Researcher: The target is cysteine dioxygenase from Alphaproteobacteria, or possibly one domain of it. What is the site like?

Modeller: It is mostly strands and loops, rich in arginine, with prolines and aromatic rings offering nonpolar surface. All structures here are predicted, and every verdict on binding is computed from them rather than measured.

Researcher: The target sequence is: MTQTIEQFGSRCHDILKQNPGPEGREEVRRDLEKMLIDEDFLAAHLGPDADAPRRIIYEDPELKFCILAHVFQGSNESAPHDHGPTWAIYGQARGTTEMTEYDIVTASKDGEPGKVEAAKTYKMDPGMAVAYDVGQVHSPKRTGETRLIRIEGVNVTTVKRTPYERA

The starting design, a 66-residue minibinder with two helices and a short tail, is: SELEDEERAFLVVIFDAVHDYYEALRRLERRLERDGASGRVIRRARRFRRAARRMLFALARMLNLD

A model of the two together, with the target as the first chain:
């Protein structure tokens, strides 16, 4: 049975309202993995006519978390980042993302960038979702076309992020 | 950080405006296709949407949203 984005968003709402911490986010991550292999869901939001690099497809009216669709048509690599005061879940739908997670070597202070070092690197293949906790520094690298679903605890454009740079 | 707070706030406003424009063009393109508009008109609408998309990609990279 196919879940619509509205049904999936409502389910995420119920989970996160009851369990707003890491355990609820893990349950959402598992549910996202089910959506990532749902052909009707993918066709609706990441099909051939989707090409936006960032598009909010659901925003929760109470909890303010967003579900987003992303299409990147060529190679790109993001700087190390967290999601500020919030968390994120990345779900790979098409192509492969090379994700690097970082250790914080020096905390950010008074607006000065924190320093980070690469700690582990792994590939996200289609169907795989990974949760990143508040403050967890990561960066994606893509060498070709990729399509993914992201869940952000709040629209990250509305929050200030901690500055980081590689040590 | 790489962006000052004021510059980031400005770029977010621009991103949101271009995103709204992109969405309007996406909806227009689909309506034109559904209504059987000429290929020339559809291609022109598509060119505008793709230009907006390129702006969204550049803005997303500047804002570290990718």
């Amino acid at each position: 049975m196919t879940q619509t984005i509205e049904q999936f968003g409502s389910r995420c709402h119920d989970i996160l309202k009851q369990n707003p911490g890491p355990e609820g986010r893990e349950e959402v991550r598992r549910d996202l993995e089910k959506m990532l292999i749902d052909e009707d869901f993918l066709a609706a939001h990441l099909g051939p006519d989707a090409d936006a690099p960032r598009r909010i497809i659901y925003e929760d009216p109470e909890l303010k978390f967003c579900i987003l669709a992303h299409v990147f048509q060529g190679s790109n690599e993001s700087a190390p980042h967290d999601h500020g005061p919030t968390w994120a879940i990345y779900g790979q739908a098409r192509g492969t993302t090379e994700m690097t997670e970082y250790d914080i070597v020096t905390a950010s202070k008074d607006g000065e960038p924190g320093k980070v070092e690469a700690a582990k690197t792994y590939k996200m293949d289609p169907g795989m979702a990974v949760a990143y906790d508040v403050g967890q520094v990561h960066s994606p690298k893509r060498t070709g076309e990729t399509r993914l679903i992201r869940i952000e605890g709040v629209n990250v454009t509305t929050v200030k992020r901690t500055p980081y740079e590689r040590a | 950080s790489e962006l000052e707070d004021e510059e980031r706030a400005f770029l977010v406003v621009i991103f949101d405006a271009v995103h709204d424009y992109y969405e309007a063009l996406r909806r227009l393109e689909r309506r034109l296709e559904r209504d059987g508009a000429s290929g020339r008109v559809i291609r022109r609408a598509r060119r505008f949407r793709r230009a907006a998309r390129r702006m969204l990609f550049a803005l997303a990279r500047m804002l570290n949203l990718d």

Each step makes swaps in the reference, the best binder so far. In the first helix, Tyr22 hydrogen-bonds to the target's Asp51 and Ala52 backbone, and rests on Ala52. What does Tyr22Glu do to predicted affinity?

Modeller: Reduces it. Those contacts vanish, and glutamate puts a negative charge beside Asp51. Repulsion and the missing ring probably both cost something.

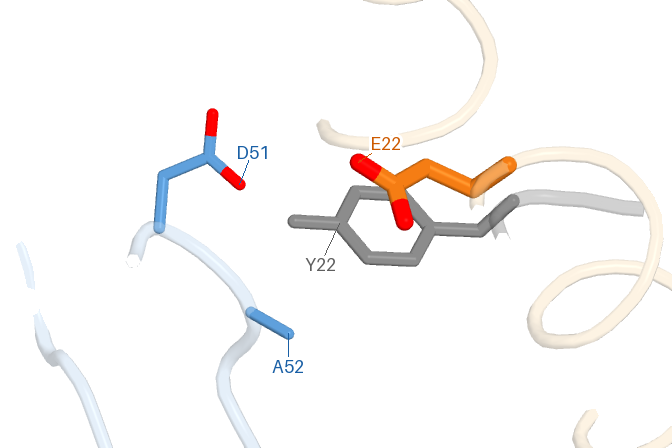
Tyr22Glu near the target's Asp51 and Ala52, with the old side chain gray, the new one orange and target residues blue. Here and below, any dashes link polar atoms that lie close in one sampled model; the text follows the consensus of the predictions, so the two can differ.

Researcher: Next come Ser1Tyr, Arg49Gln and Phe57Ile. Ser1 has no steady contact. On the second helix, Arg49 forms a salt bridge with the target's Asp51, and Phe57 lies against its Pro53 and Phe72. Say whether these raise predicted binding.

Modeller: They don't; they lower it. Tyr1 and Gln49 find no steady partner, and Ile57 keeps only Pro53. Either the lost bridge or the lost ring contact could be responsible.

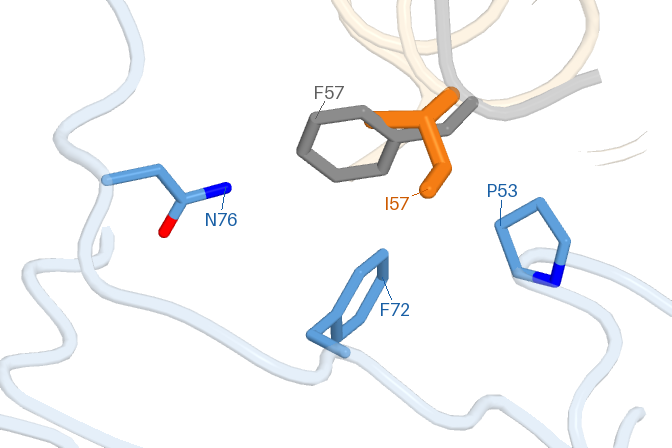
Phe57Ile with the target's Pro53, Phe72 and Asn76.

Researcher: The binder's Arg26 sits near a like charge, the target's Arg55. Where does Arg26Leu stand in predicted binding?

Modeller: Level with the reference, so it isn't kept. Leucine only grazes the target's Asp49 and Arg55. The binder's Arg30 now approaches Arg55, which may offset any relief from repulsion.

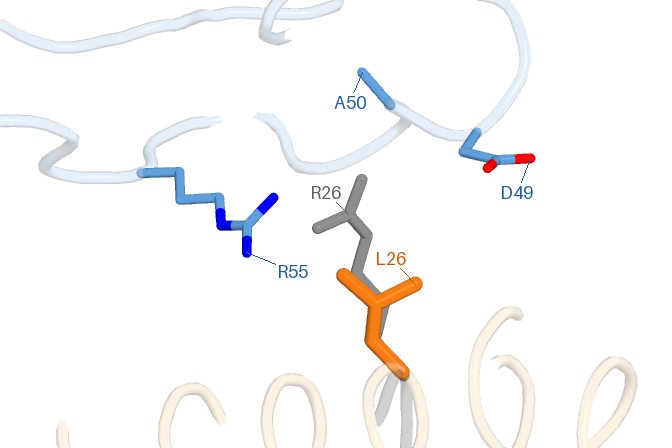
Arg26Leu with the target's Asp49, Ala50 and Arg55.

Researcher: Leu56, on the second helix, rests against the target's Pro53. Would Leu56Arg make a stronger or weaker binder?

Modeller: Weaker, as predicted. Arg56 cannot be placed reliably, so its contacts are unknown. A charged group is plausibly a poor cover for proline's nonpolar ring.

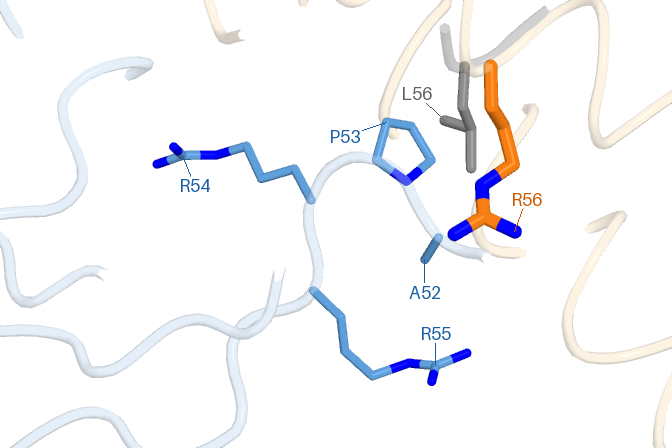
Leu56Arg with the target's Ala52, Pro53, Arg54 and Arg55.

Researcher: In the tail, Leu65 nestles against the target's Arg54 and Thr157, and its backbone hydrogen-bonds to Arg150. Is Leu65Glu an upgrade or a downgrade?

Modeller: A large predicted downgrade, with no trustworthy placement for Glu65. Nearby arginines might seem to invite an acid, but this spot probably needs hydrophobic packing, and burying a charge is costly.

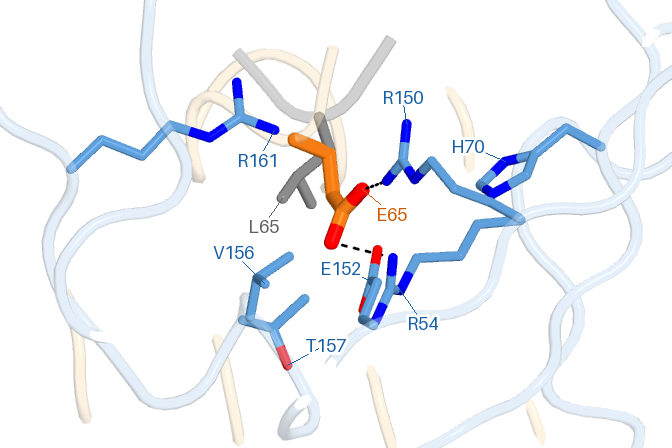
Leu65Glu with the target's Arg54, His70, Arg150, Glu152, Val156, Thr157 and Arg161.

Researcher: Now Arg49Asn, Asn64Phe and Asp66Tyr. Arg49 pairs with the target's Asp51, and Asn64 contacts its His81 and Arg161. Asp66 touches the target's Phe72 and hydrogen-bonds to Asn76, Ser78, Arg142 and Arg150, partly through its backbone. How would you categorise this set?

Modeller: Strongly affinity-reducing in the prediction. None of the new residues has a dependable position. Bulky rings may disrupt the tail's polar network, though the salt-bridging arginine goes too.

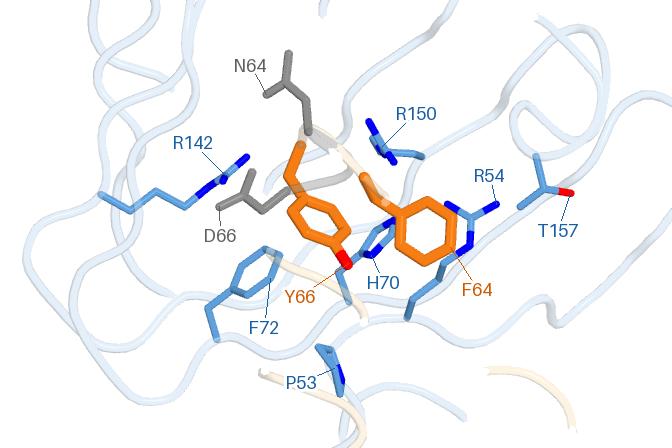
Asp66Tyr and Asn64Phe with the target's Pro53, Arg54, His70, Phe72, Arg142, Arg150 and Thr157.

Researcher: Val12 leans on the target's Thr157, Glu23 pairs with its Arg55, and Arg49 with its Asp51. What do Val12Ser, Glu23Arg and Arg49Lys do to computed affinity?

Modeller: They reduce it. Ser12 only brushes Thr157, and both salt bridges disappear, even though lysine keeps the positive charge. Arg23 also reverses a charge that suited Arg55. Any of these could contribute.

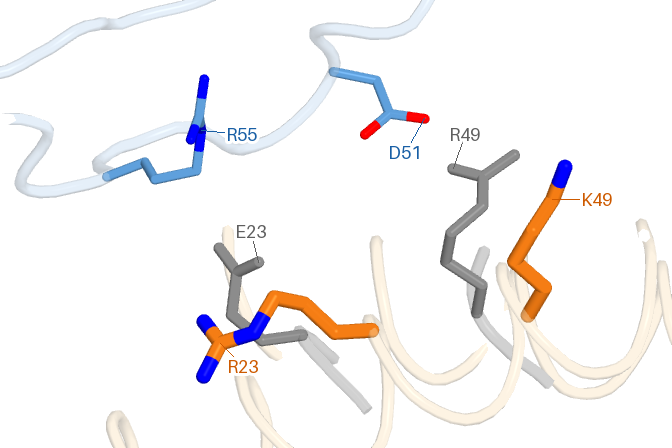
Glu23Arg and Arg49Lys with the target's Asp51 and Arg55.

Researcher: Leu63, ending the second helix, hardly reaches the target's Arg161. Does Leu63Gln raise predicted binding?

Modeller: It doesn't; binding is flat, and the reference stays. Gln63 hydrogen-bonds to Arg161 through its backbone, which suggests the side chain matters little.

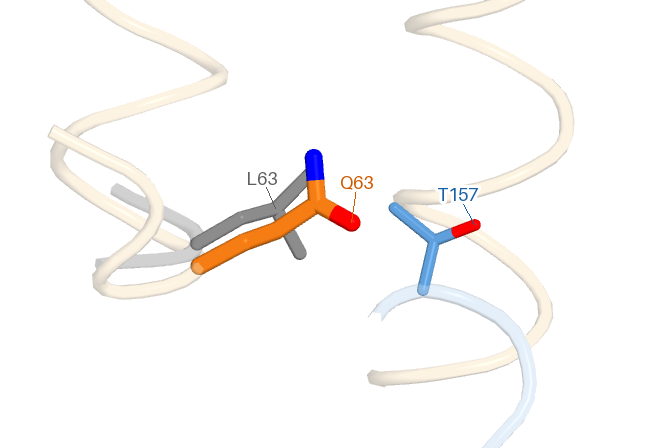
Leu63Gln with the target's Thr157.

Researcher: Glu4, early in the first helix, has no steady target contact. Where does Glu4Tyr stand?

Modeller: Ahead in predicted binding, so it becomes the reference. Tyrosine settles on the target's Pro163, and aromatic rings pair well with proline, so this probably extends the interface. Elsewhere, the binder's Arg8 now lies against the target's Arg161, while its Phe57 and Arg61 reach the target's Asn76.

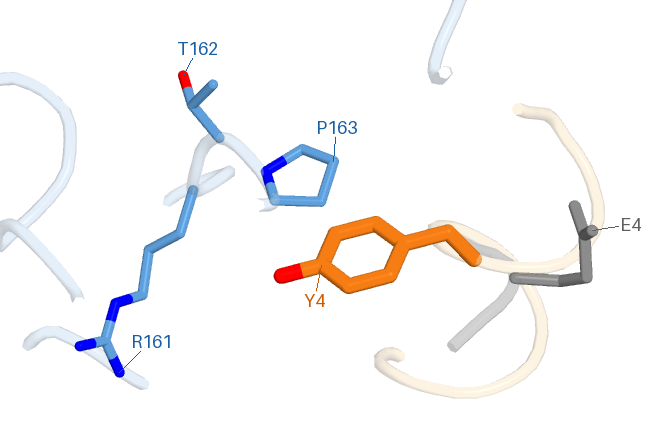
Glu4Tyr with the target's Arg161, Thr162 and Pro163.

Researcher: Then Ser1Met, Tyr4Phe and Asn64Gly. Ser1 now shares a backbone hydrogen bond with the target's Gly111, Tyr4 covers its Pro163, and Asn64 touches and hydrogen-bonds to its His81. Stronger or weaker?

Modeller: Predicted weaker. Met1 and Phe4 make no lasting contact, and Gly64 keeps just its backbone bond to the target's Arg161. Phenylalanine doesn't reproduce tyrosine's contact here, but the blame can't be apportioned.

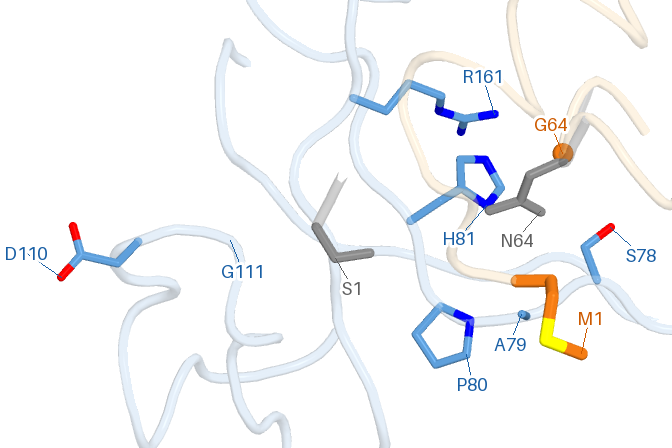
Asn64Gly and Ser1Met with the target's Ser78, Ala79, Pro80, His81, Asp110, Gly111 and Arg161.

Researcher: Asn64Asp alone changes that same partner of the target's His81. Upgrade or downgrade?

Modeller: A steep predicted downgrade. The backbone bond to the target's Arg161 survives, but the His81 contacts go, as do the binder's holds on Pro163 and Asn76. Aspartate has nearly the same shape, so the neutral amide, which can donate hydrogen bonds, is probably what counts.

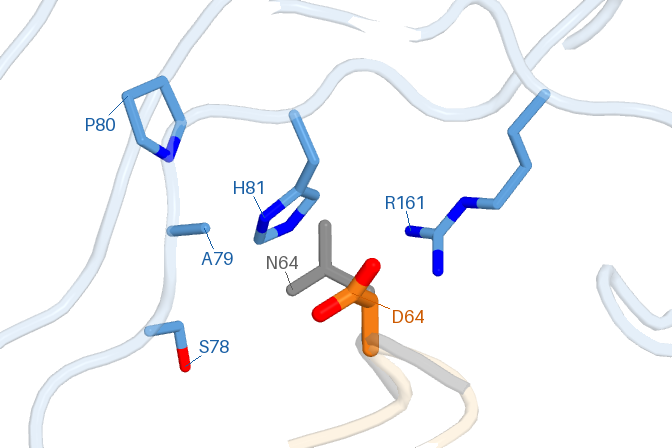
Asn64Asp with the target's Ser78, Ala79, Pro80, His81 and Arg161.

Researcher: Ala60, on the second helix, makes no steady contact with the target. How would you categorise Ala60Val?

Modeller: Affinity-enhancing in the prediction, and it joins Tyr4 in the reference. Valine reaches the target's Pro53, probably filling a small gap beside the binder's Leu56 and Phe57.

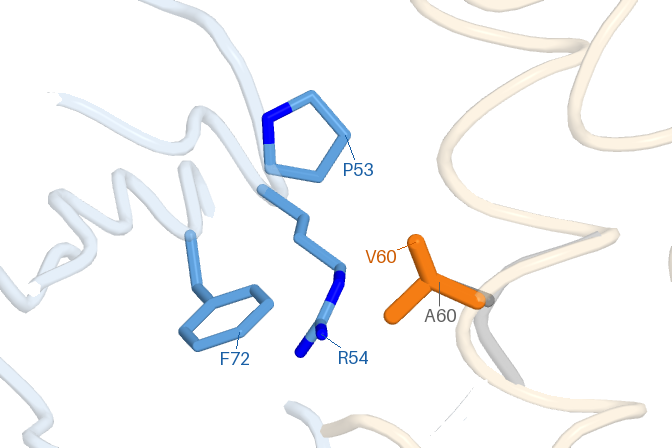
Ala60Val with the target's Pro53, Arg54 and Phe72.

Researcher: Next are Ser1Arg, Arg8Glu and Val60Tyr. Ser1 contacts the target's Asp110 and Gly111, Arg8 its Arg161 and Val156 backbone, and Val60 its Pro53. What happens to predicted affinity?

Modeller: It falls sharply. Arg1 loses touch, and Glu8 scarcely meets Arg161 despite their opposite charges. Tyr60 touches the target's Pro53, Arg54, His70 and Phe72 and hydrogen-bonds to Arg150, yet the binder's Leu65 leaves Arg54 and its Tyr4 leaves Pro163. The big ring may crowd the interface, though the other swaps could share responsibility.

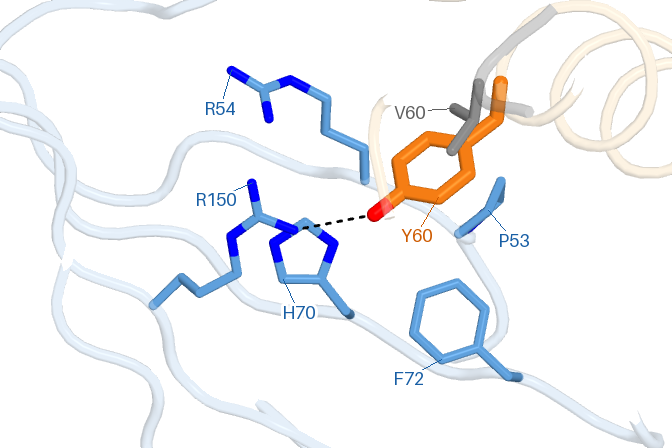
Val60Tyr with the target's Pro53, Arg54, His70, Phe72 and Arg150.

Researcher: Tyr4 and Arg8 rest on the target's Pro163 and Arg161, and Asp66's side chain hydrogen-bonds to its Asn76 and Ser78. Do Tyr4Ser, Arg8Met and Asp66Met raise predicted binding?

Modeller: They don't; they lower it. Ser4 and Met8 hold nothing steadily. Met66 touches the target's Phe72 and Asn76 and keeps backbone bonds to Arg142 and Arg150, but loses the side-chain bonds. Both ends of the binder seem to loosen.

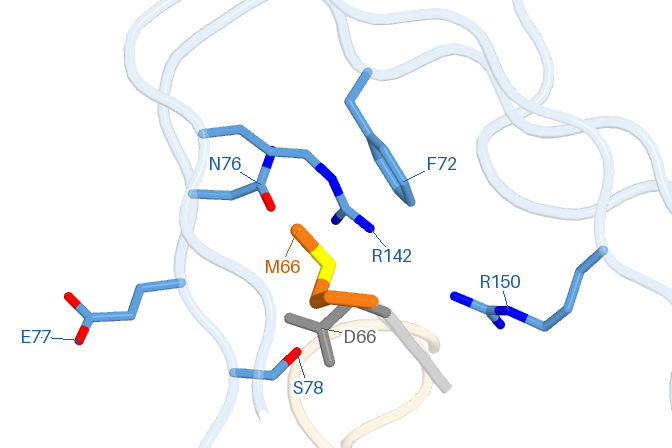
Asp66Met with the target's Phe72, Asn76, Glu77, Ser78, Arg142 and Arg150.

Researcher: Now Glu7Val, His19Phe and Val41Ala. Glu7 and Val41 have no steady target contact, and His19, midway along the first helix, only skims the target's Arg54. Where does this variant stand?

Modeller: Ahead in predicted binding, and all three swaps are carried forward. Phe19 lies against the target's Arg55, a favorable pairing of aromatic ring and arginine, although the binder's Val60 slips off Pro53. Val7 and Ala41 stay clear of the target. That makes Phe19 the likeliest contributor, but it isn't tested alone.

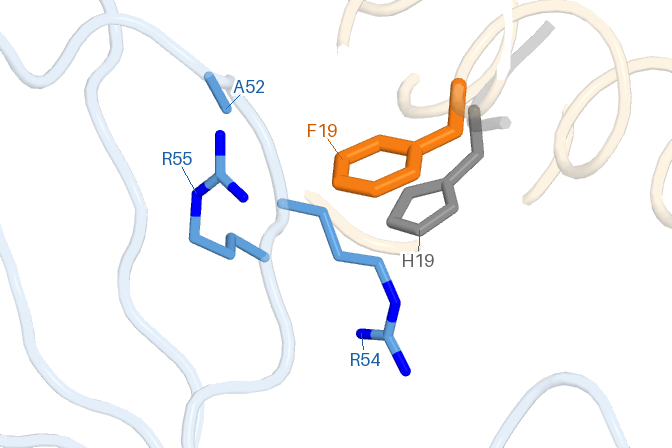
His19Phe with the target's Ala52, Arg54 and Arg55.

Researcher: Arg8 and Arg26 sit by the target's Arg161 and Arg55, and Asp66 bonds to its Asn76, Ser78 and Arg142. With Arg8Tyr, Arg26Met and Asp66Gln, is the binder stronger or weaker?

Modeller: Neither; predicted binding is comparable, and the reference stays. Tyr8 and Met26 make only glancing contact. Gln66 hydrogen-bonds to the target's Glu77 backbone and, through its own backbone, to Arg142 and Arg150. Another polar residue may serve here, unless gains and losses simply cancel.

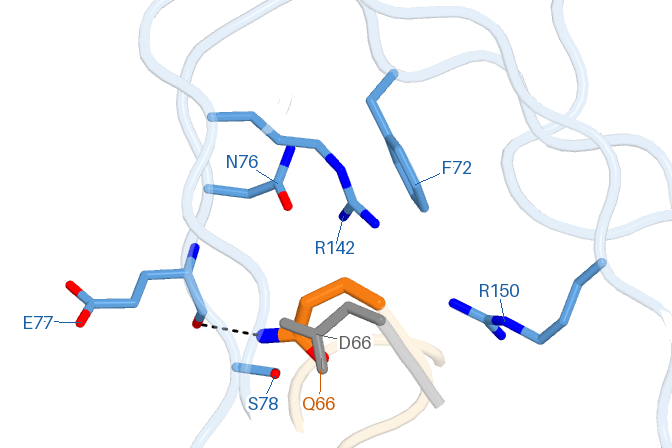
Asp66Gln with the target's Phe72, Asn76, Glu77, Ser78, Arg142 and Arg150.

Researcher: Tyr4 rests on the target's Arg161 and Pro163, and Phe19 on its Arg55, while Asn64 bonds to its Ala79, His81 and Arg161. Are Tyr4Met, Phe19Glu and Asn64His an upgrade or a downgrade?

Modeller: A predicted downgrade. Met4 loses contact, Glu19 just brushes the target's Arg54 and Ile56, and His64 retains only the backbone bond to Arg161. The lost rings and the lost amide are all plausible causes.

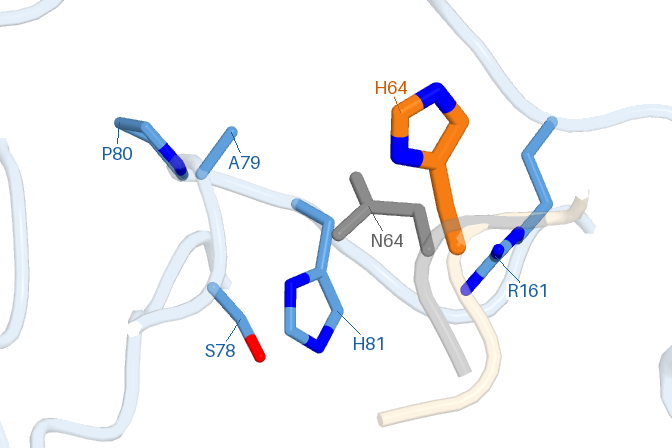
Asn64His with the target's Ser78, Ala79, Pro80, His81 and Arg161.

Researcher: Glu2, near the binder's amino terminus, has no steady target contact. How would you categorise Glu2Thr?

Modeller: Affinity-neutral in the prediction, and not kept. Threonine finds no partner either, as expected of a position outside the interface.

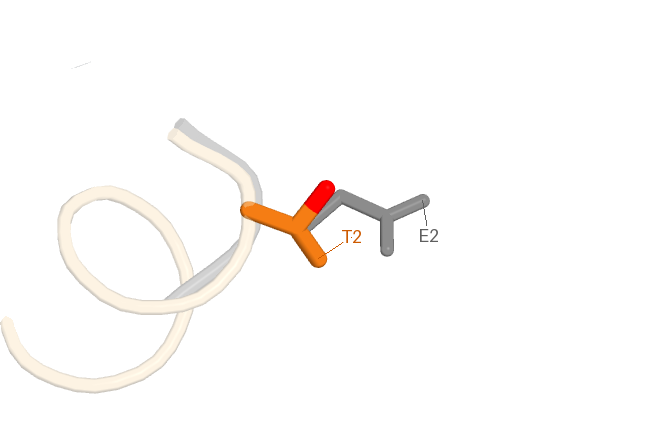
Glu2Thr, with no target residue close enough to be drawn.

Researcher: Which design is best overall?

Modeller: The one carrying Glu4Tyr, Glu7Val, His19Phe, Val41Ala and Ala60Val. It is predicted to bind far better than the start, with a confidently modelled interface. Its sequence is: SELYDEVRAFLVVIFDAVFDYYEALRRLERRLERDGASGRAIRRARRFRRAARRMLFALVRMLNLD

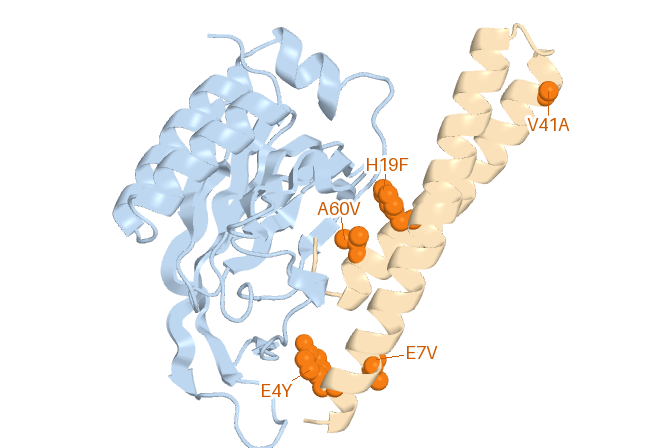
The whole final complex, with the target pale blue, the binder pale orange and side chains that differ from the start as orange spheres.

Researcher: So what does this target want from a binder?

Modeller: In the tail, the predictions favor a neutral amide at 64 for the target's His81, hydrophobic Leu65 against its Arg54, and probably a polar residue at 66 near its Ser78 and Arg142. Around the target's Pro53 they favor nonpolar Leu56 and Phe57, with a modest side chain such as valine at 60, though that contact comes and goes.

On the first helix they favor Tyr4 on the target's Pro163, Tyr22 by its Asp51 and Ala52, and probably Phe19 on its Arg55. The binder's salt bridges, Glu23 to Arg55 and Arg49 to Asp51, look worth keeping, though neither is tested alone. Positions 2, 26 and 63 appear tolerant.

They disfavor acids at 22, 64 and 65, arginine at 56, and possibly bulky rings at 60, 64 and 66. Although the site is rich in arginine, the predictions reward close packing and well-placed hydrogen bonds over added negative charge.